# Editing a minibinder against a DUF4375 protein

The target was a DUF4375 domain-containing protein from Clostridiaceae: MEKETCNIICIEKDQERNAIIELTENEDTVTIKFSVGELVLTKEGDNYFETLIKLREELEKMDIKLLCKGCCKNVYPSGMLLNMGAGRNAYTLIYGEQAKRNSLVDIFDTCLLDEYATIQEQSEYFENWILSLRR

The starting binder had 90 residues: MRRFLKRLGDYAVYIEKTKNGNFRFFFESDDEMLVINVKADEDLSDDEILRIIREFMAEYEEFREMREELGLTEEELAEILVKELRKYFQ

Backbone model:
Amino acid sequence: MEKETCNIICIEKDQERNAIIELTENEDTVTIKFSVGELVLTKEGDNYFETLIKLREELEKMDIKLLCKGCCKNVYPSGMLLNMGAGRNAYTLIYGEQAKRNSLVDIFDTCLLDEYATIQEQSEYFENWILSLRR
Amino acid sequence: MRRFLKRLGDYAVYIEKTKNGNFRFFFESDDEMLVINVKADEDLSDDEILRIIREFMAEYEEFREMREELGLTEEELAEILVKELRKYFQ
Repeated sequence: MEKETCNIICIEKDQERNAIIELTENEDTVTIKFSVGELVLTKEGDNYFETLIKLREELEKMDIKLLCKGCCKNVYPSGMLLNMGAGRNAYTLIYGEQAKRNSLVDIFDTCLLDEYATIQEQSEYFENWILSLRR
Repeated sequence: MRRFLKRLGDYAVYIEKTKNGNFRFFFESDDEMLVINVKADEDLSDDEILRIIREFMAEYEEFREMREELGLTEEELAEILVKELRKYFQ
């Protein structure tokens, strides 16, 4: 069992707050524990990206924006990345360009508020990226 | 929904049909995701589909690099993809 702690900025009611993210990894599962003030949310899943999606569903209901790369509009993993490395890496996507090694980021690295997107906006960007690779 | 087709070297290859009649091939390795997005239907001949796929791949150097790593010619790779696409129509 591996354990890691990250400090990530989140935005709540236009205020920056420091969220504590505890990442736990077992053979087949990962756990994300999110803490800010008295709010604690724990989610479990098969990989970090999809588990982060579960956390984001709750955070979006609370209008809390977690400022990490996995919540960025133009960041998305392939299916293979979800099965390898516990889903920690994803591609930064540029319209008209294929996704290569030099675009890989750790989804728990810090991002800027301007880069933040909802789950739906992130998914729509990925679809539009595919369409940008038209013939 | 994406369907696994086969492994080519370090790449897992998937196909997906969209509601609009487009077909997508995803070539996924541990550090690349290469996508071919084409419009094809069962009325097109195999030669026409082959040409569409080859023209798409020619626009991205990444496919040449992948093909060289796999030891495949452009024609060989495109023929594999057309064959897999035809299974989708059947």

The site combined helical target residues, including F126, W129, I130 and L133, with Y91 on a strand and a loop running through Q98, A99 and K100. The binder met it mainly with its third and fourth strands and neighbouring loops and helices. All structures and changes in binding came from computation, not experiment. Each mutant was compared with the reference, the best design up to that point.

## 1. M33Y/E62S

Binder M33, on strand four, lay against target S78, Y91, A99, F126 and W129. Binder E62, on helix two, touched Q98 and formed a salt bridge with K100.

The modelled interface deteriorated. Tyrosine kept the backbone hydrogen bond to A99 but no longer packed against it, while serine lost K100. Either loss could have mattered.

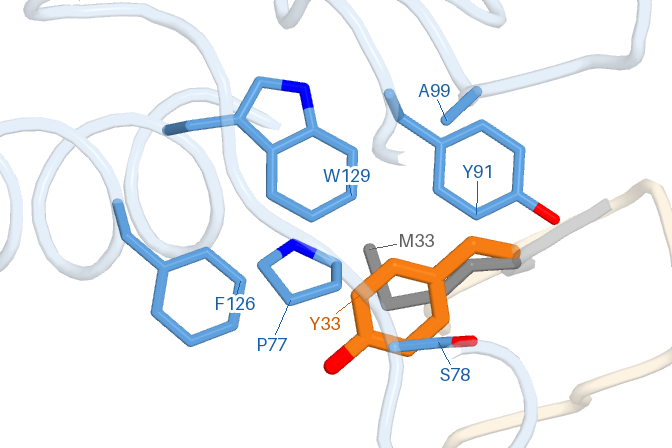
M33Y beside target Y91, A99, F126 and W129, with the old side chain gray, the new one orange and the target blue. Dashes in these pictures mark polar contacts in a single prediction; the description keeps to bonds found in a majority of the models.

## 2. S29G/F63Y

Binder S29, in a loop, only grazed target M80 and Y91, and F63, on helix two, rested on Q98.

The modelled interaction got much weaker. Tyrosine actually added a hydrogen bond to Q98, so the contacts offered no explanation. Glycine may have loosened the loop.

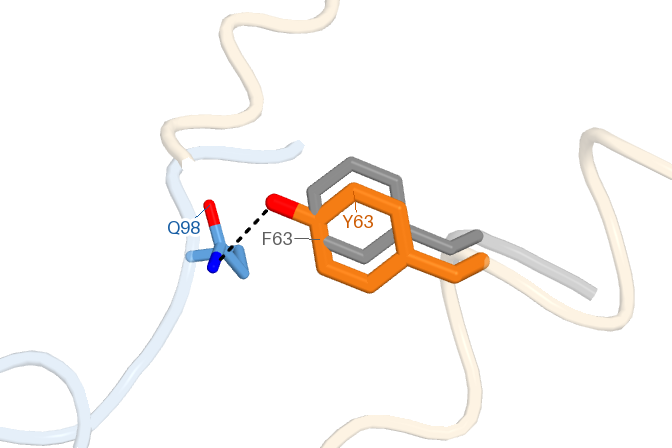
F63Y beside target Q98.

## 3. S29W/M33L

Here the binder's lightly touching S29 became tryptophan, and M33, among the target's aromatic rings, became leucine.

This mutant underperformed badly in silico and could not be placed reliably. Tryptophan might have crowded the loop, or branched leucine might have fitted less well than flexible methionine.

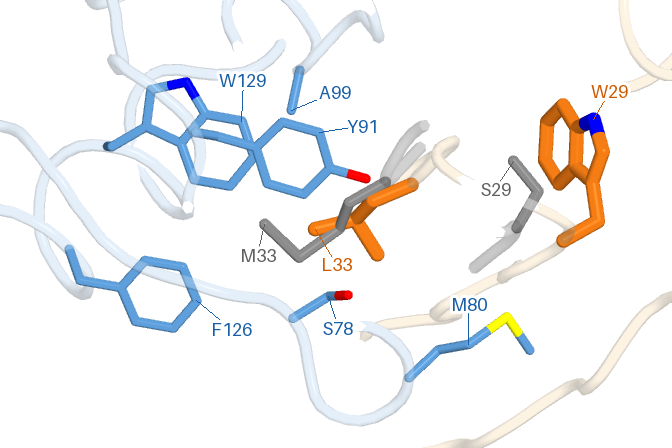
M33L and S29W with target S78, M80, Y91, F126 and W129.

## 4. N22D/D30E

Binder N22, on strand three, had no lasting target contact, while loop residue D30 lay against target M84.

The modelled interface improved, and this mutant became the reference. E30 still touched M84, D22 had no steady partner, and the unedited N37 now packed on target I130. A small shift in the binder's seating may have helped, though neither edit could be credited alone.

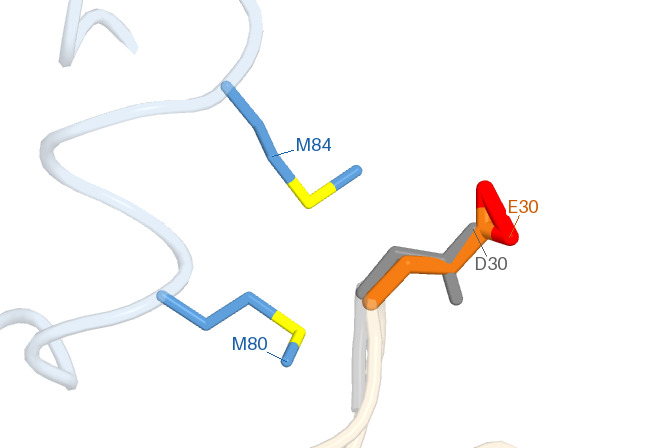
D30E near target M80 and M84.

## 5. D31A/E62F

Binder loop residue D31 held target R101 through packing, a backbone hydrogen bond and a salt bridge. E62 supplied the salt bridge to K100.

The modelled interaction got far weaker. A31 kept the backbone bond and added one to Y91, but both salt bridges vanished and F62 found no steady contact. Binder F56 and Y60 also lost their packing on L133, suggesting that the disturbance had spread.

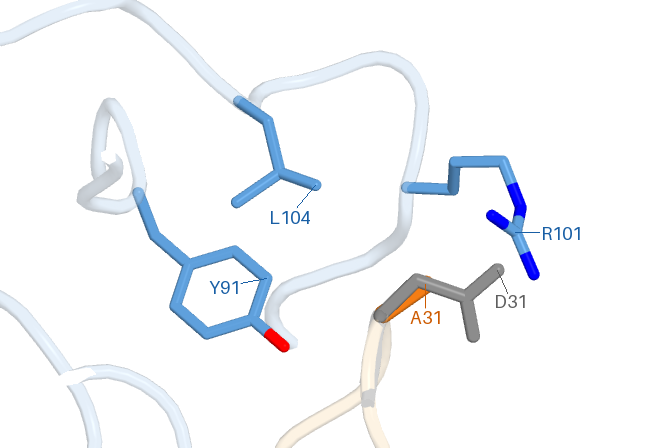
D31A with target Y91, R101 and L104.

## 6. E32K/N37S

On strand four, binder E32 bonded to target Y91 through its backbone, and N37 touched I130.

The modelled interface was essentially unchanged, so the reference stayed. K32 kept the bond and touched K100, while S37 packed on R134, which also paired with binder D22. The charge reversal was probably tolerated because the Y91 bond needed only the main chain.

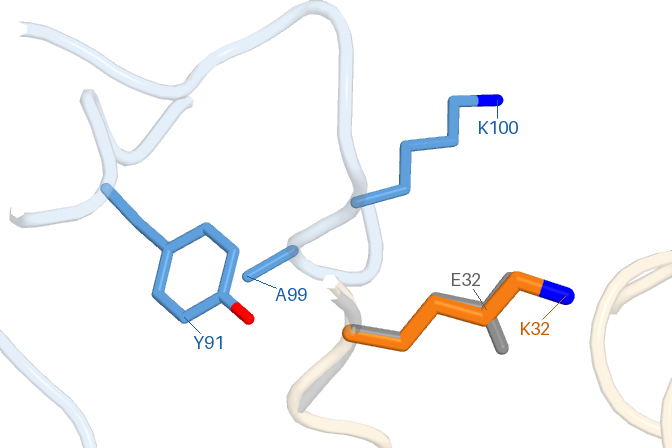
E32K with target Y91, A99 and K100.

## 7. K39L/E62D

Binder K39, on strand four, had no stable partner, whereas E62 touched target Q98 and paired with K100.

In silico, the mutant performed about as well as the reference and was not adopted. L39 remained disengaged, and D62 preserved both the Q98 contact and the salt bridge. Charge seemed to matter more than length at position 62.

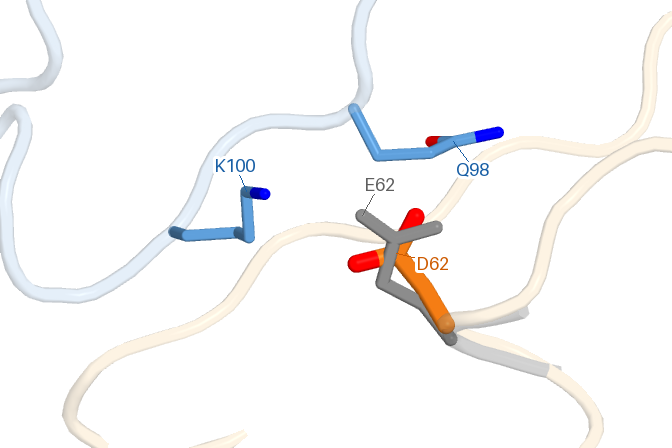
E62D with target Q98 and K100.

## 8. E32L/E59F

Two binder glutamates became hydrophobic: E32, whose backbone bonded to target Y91, and E59, on helix one, which lay against R134.

The modelled interface deteriorated sharply, and no dependable binding arrangement emerged. Removing two acids near a site rich in lysine and arginine might have been costly, but there were no contacts to confirm it.

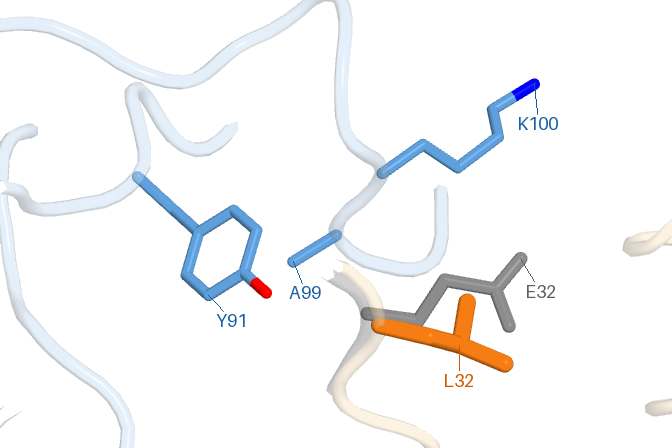
E32L with target Y91, A99 and K100.

## 9. E32L/M33A

These edits changed neighbours on the binder: E32, bonded to target Y91, and M33, which reached in towards F126 and W129.

The mutant fell far short of the reference in silico. L32 kept its bond and packed on K100 and R101, but A33 contacted only Y91 and lost the backbone bond to A99. Alanine probably left the aromatic pocket underfilled.

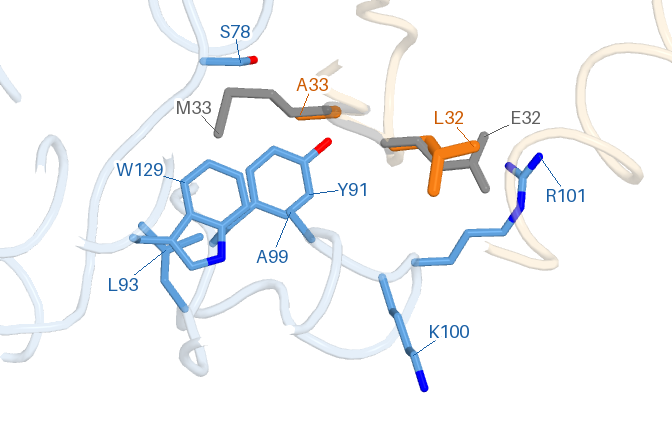
M33A and E32L with target Y91, A99, K100, R101 and W129.

## 10. M33Y/E62K

Tyrosine again replaced the binder's pocket-filling M33, this time with lysine replacing E62, the partner of target K100.

The modelled interaction got much weaker, with no trustworthy placement. The first mutant had merely removed the charge at 62. Reversing it plausibly added repulsion from K100, although the references also differed.

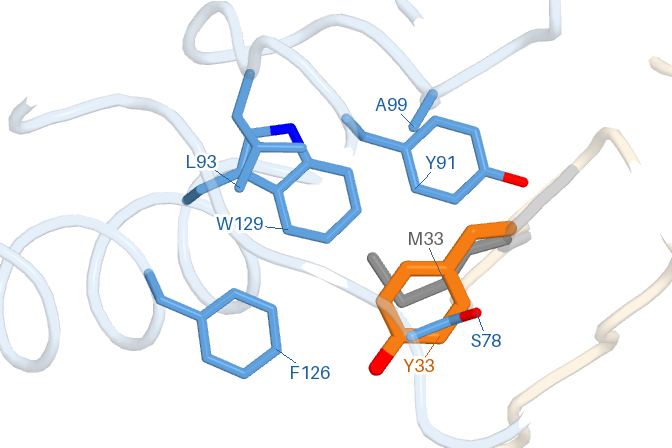
M33Y with target S78, Y91, A99, F126 and W129.

## 11. E30A/E32A

Binder E30 lay against target M84, and E32 made its backbone bond to Y91.

The modelled interface held level, and the reference was retained. The alanines preserved both contacts, so neither acid appeared essential. That also argued against loss of the E32 charge as the sole cause of the E32L mutants' decline.

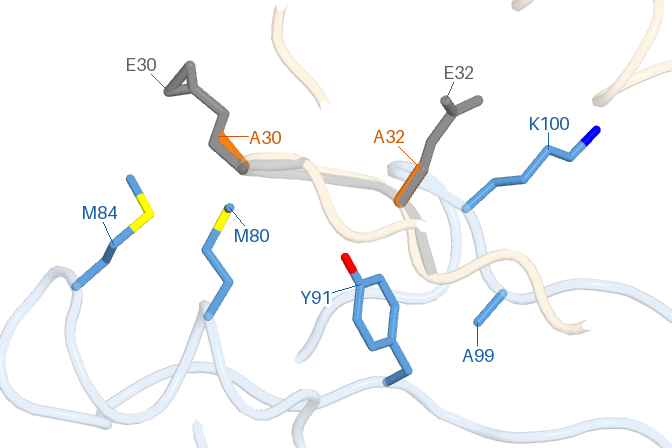
E30A and E32A with target M80, M84, Y91 and K100.

## 12. M33S/L34S

Binder M33 occupied the aromatic pocket, and the next residue on the strand, L34, leaned on target Q98.

The modelled interface deteriorated markedly. S34 still touched Q98, and S33 kept the A99 backbone bond, but packed only on Y91. Strand pairing apparently could not make up for the missing hydrophobic bulk.

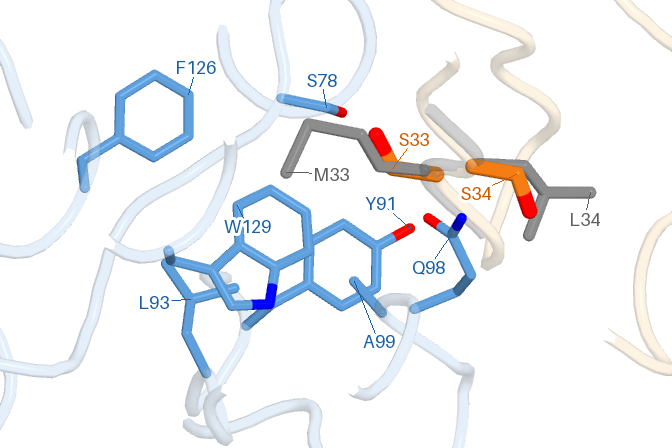
M33S and L34S with target Y91, Q98, A99, F126 and W129.

## 13. D31H/K39R

Binder D31 formed a salt bridge with target R101, while K39 had no regular contact.

The modelled interaction stayed about as strong, leaving the reference in place. H31 lost the salt bridge but kept the packing and backbone bond, and R39 just brushed L131. This bridge seemed dispensable, which cast more suspicion on E62F in the fifth mutant.

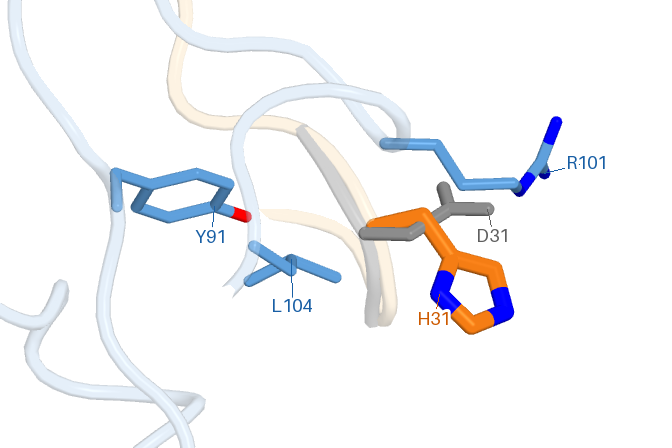
D31H with target Y91, R101 and L104.

## 14. L34Y/E59Q

Binder L34 rested on target Q98, and E59 on R134.

This mutant outperformed the reference in silico and replaced it. Y34 stayed on Q98, while Q59 packed on R135. Binder D22 gained a salt bridge to R134, despite K39 bringing a like charge nearby, and Y60 switched its hydrogen bond from the backbone of R134 to that of L133.

The broader ring may have covered Q98 better, but the edits were not tested separately. Similar rearrangements had also appeared in mutants 6 and 11 without a gain.

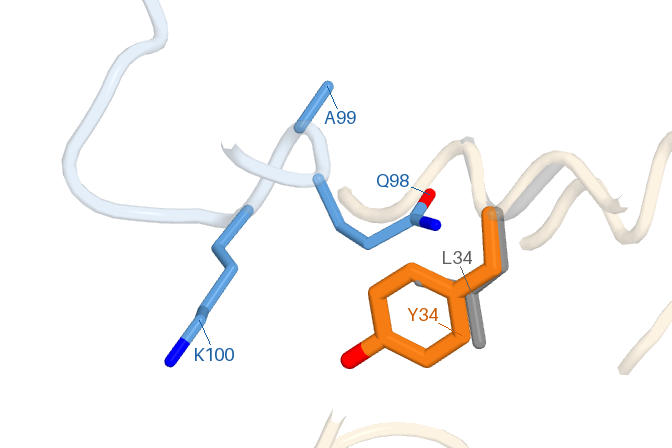
L34Y with target Q98, A99 and K100.

## 15. M33E/N37T

Along strand four, binder M33 sat among target Y91, F126 and W129, and N37 touched I130.

The modelled interaction got far weaker, and the binder's position became uncertain. Burying a charge among aromatic rings was the likelier cause, since position 37 had accepted serine earlier.

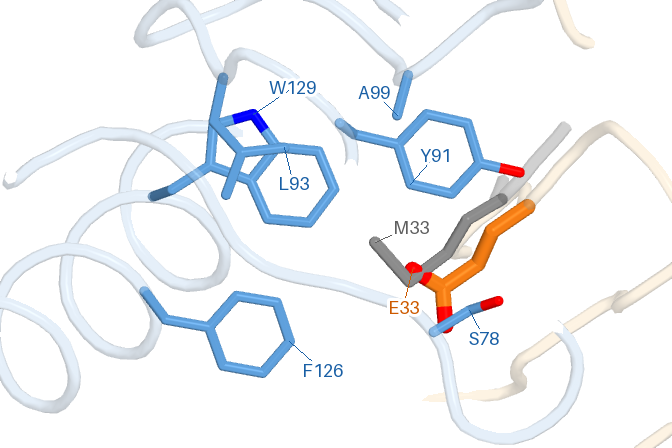
M33E laid onto the earlier design's pose, with target Y91, A99, F126 and W129.

## 16. R24M/Y60R

Binder R24, on strand three, paired with target E127 and packed on I130. Y60, in a loop, lay against Q98 and L133 and bonded to the L133 backbone.

The mutant underperformed by a wide margin in silico, with no convincing placement. Methionine could not form the salt bridge, and arginine would have brought positive charge near target R134 and R135. Either might have been responsible.

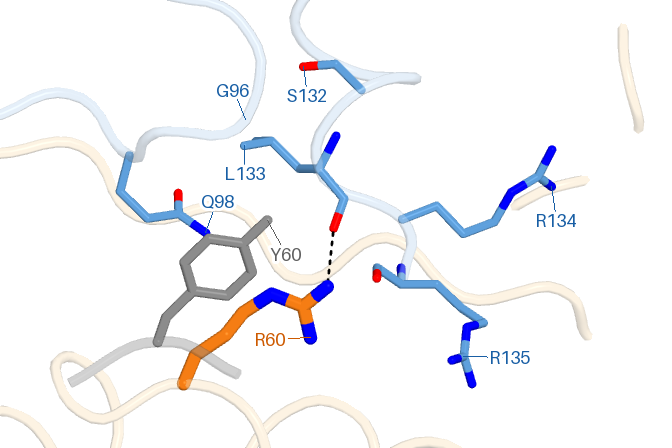
Y60R with target Q98, L133, R134 and R135.

## What this target wanted from a binder

The best design carried N22D/D30E/L34Y/E59Q and far outperformed the start in silico, with a confidently predicted interface: MRRFLKRLGDYAVYIEKTKNGDFRFFFESEDEMYVINVKADEDLSDDEILRIIREFMAQYEEFREMREELGLTEEELAEILVKELRKYFQ

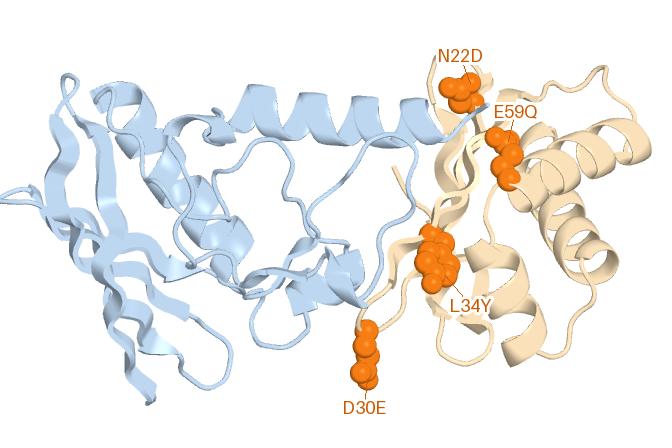
The whole final complex, with the target pale blue, the binder pale orange and side chains that differ from the start as orange spheres.

The predictions favored methionine at binder position 33, a flexible hydrophobic side chain among target Y91, F126 and W129. Every mutant that replaced it fared worse, though each carried a second edit. Around it, the backbone of binder residues 31, 32, 33 and 35 bonded to target R101, Y91, A99 and Q98.

They also favored an acid at binder position 62, facing target K100, and keeping R24 opposite E127 and Y60 against L133. Binder F26, V35 and F56 supplied hydrophobic packing on the target's I130, W129 and L133, and E28 bonded to the backbone of G79 and M80, although these positions were never varied. The gains came in pairs, D22 with E30 and Y34 with Q59, while positions 30, 31, 32, 37 and 39 each accepted some substitution.

The predictions argued against small, charged, branched or aromatic replacements at 33, and against removing or reversing the charge at 62. Less certainly, they discouraged glycine or tryptophan at 29 and leucine at 32.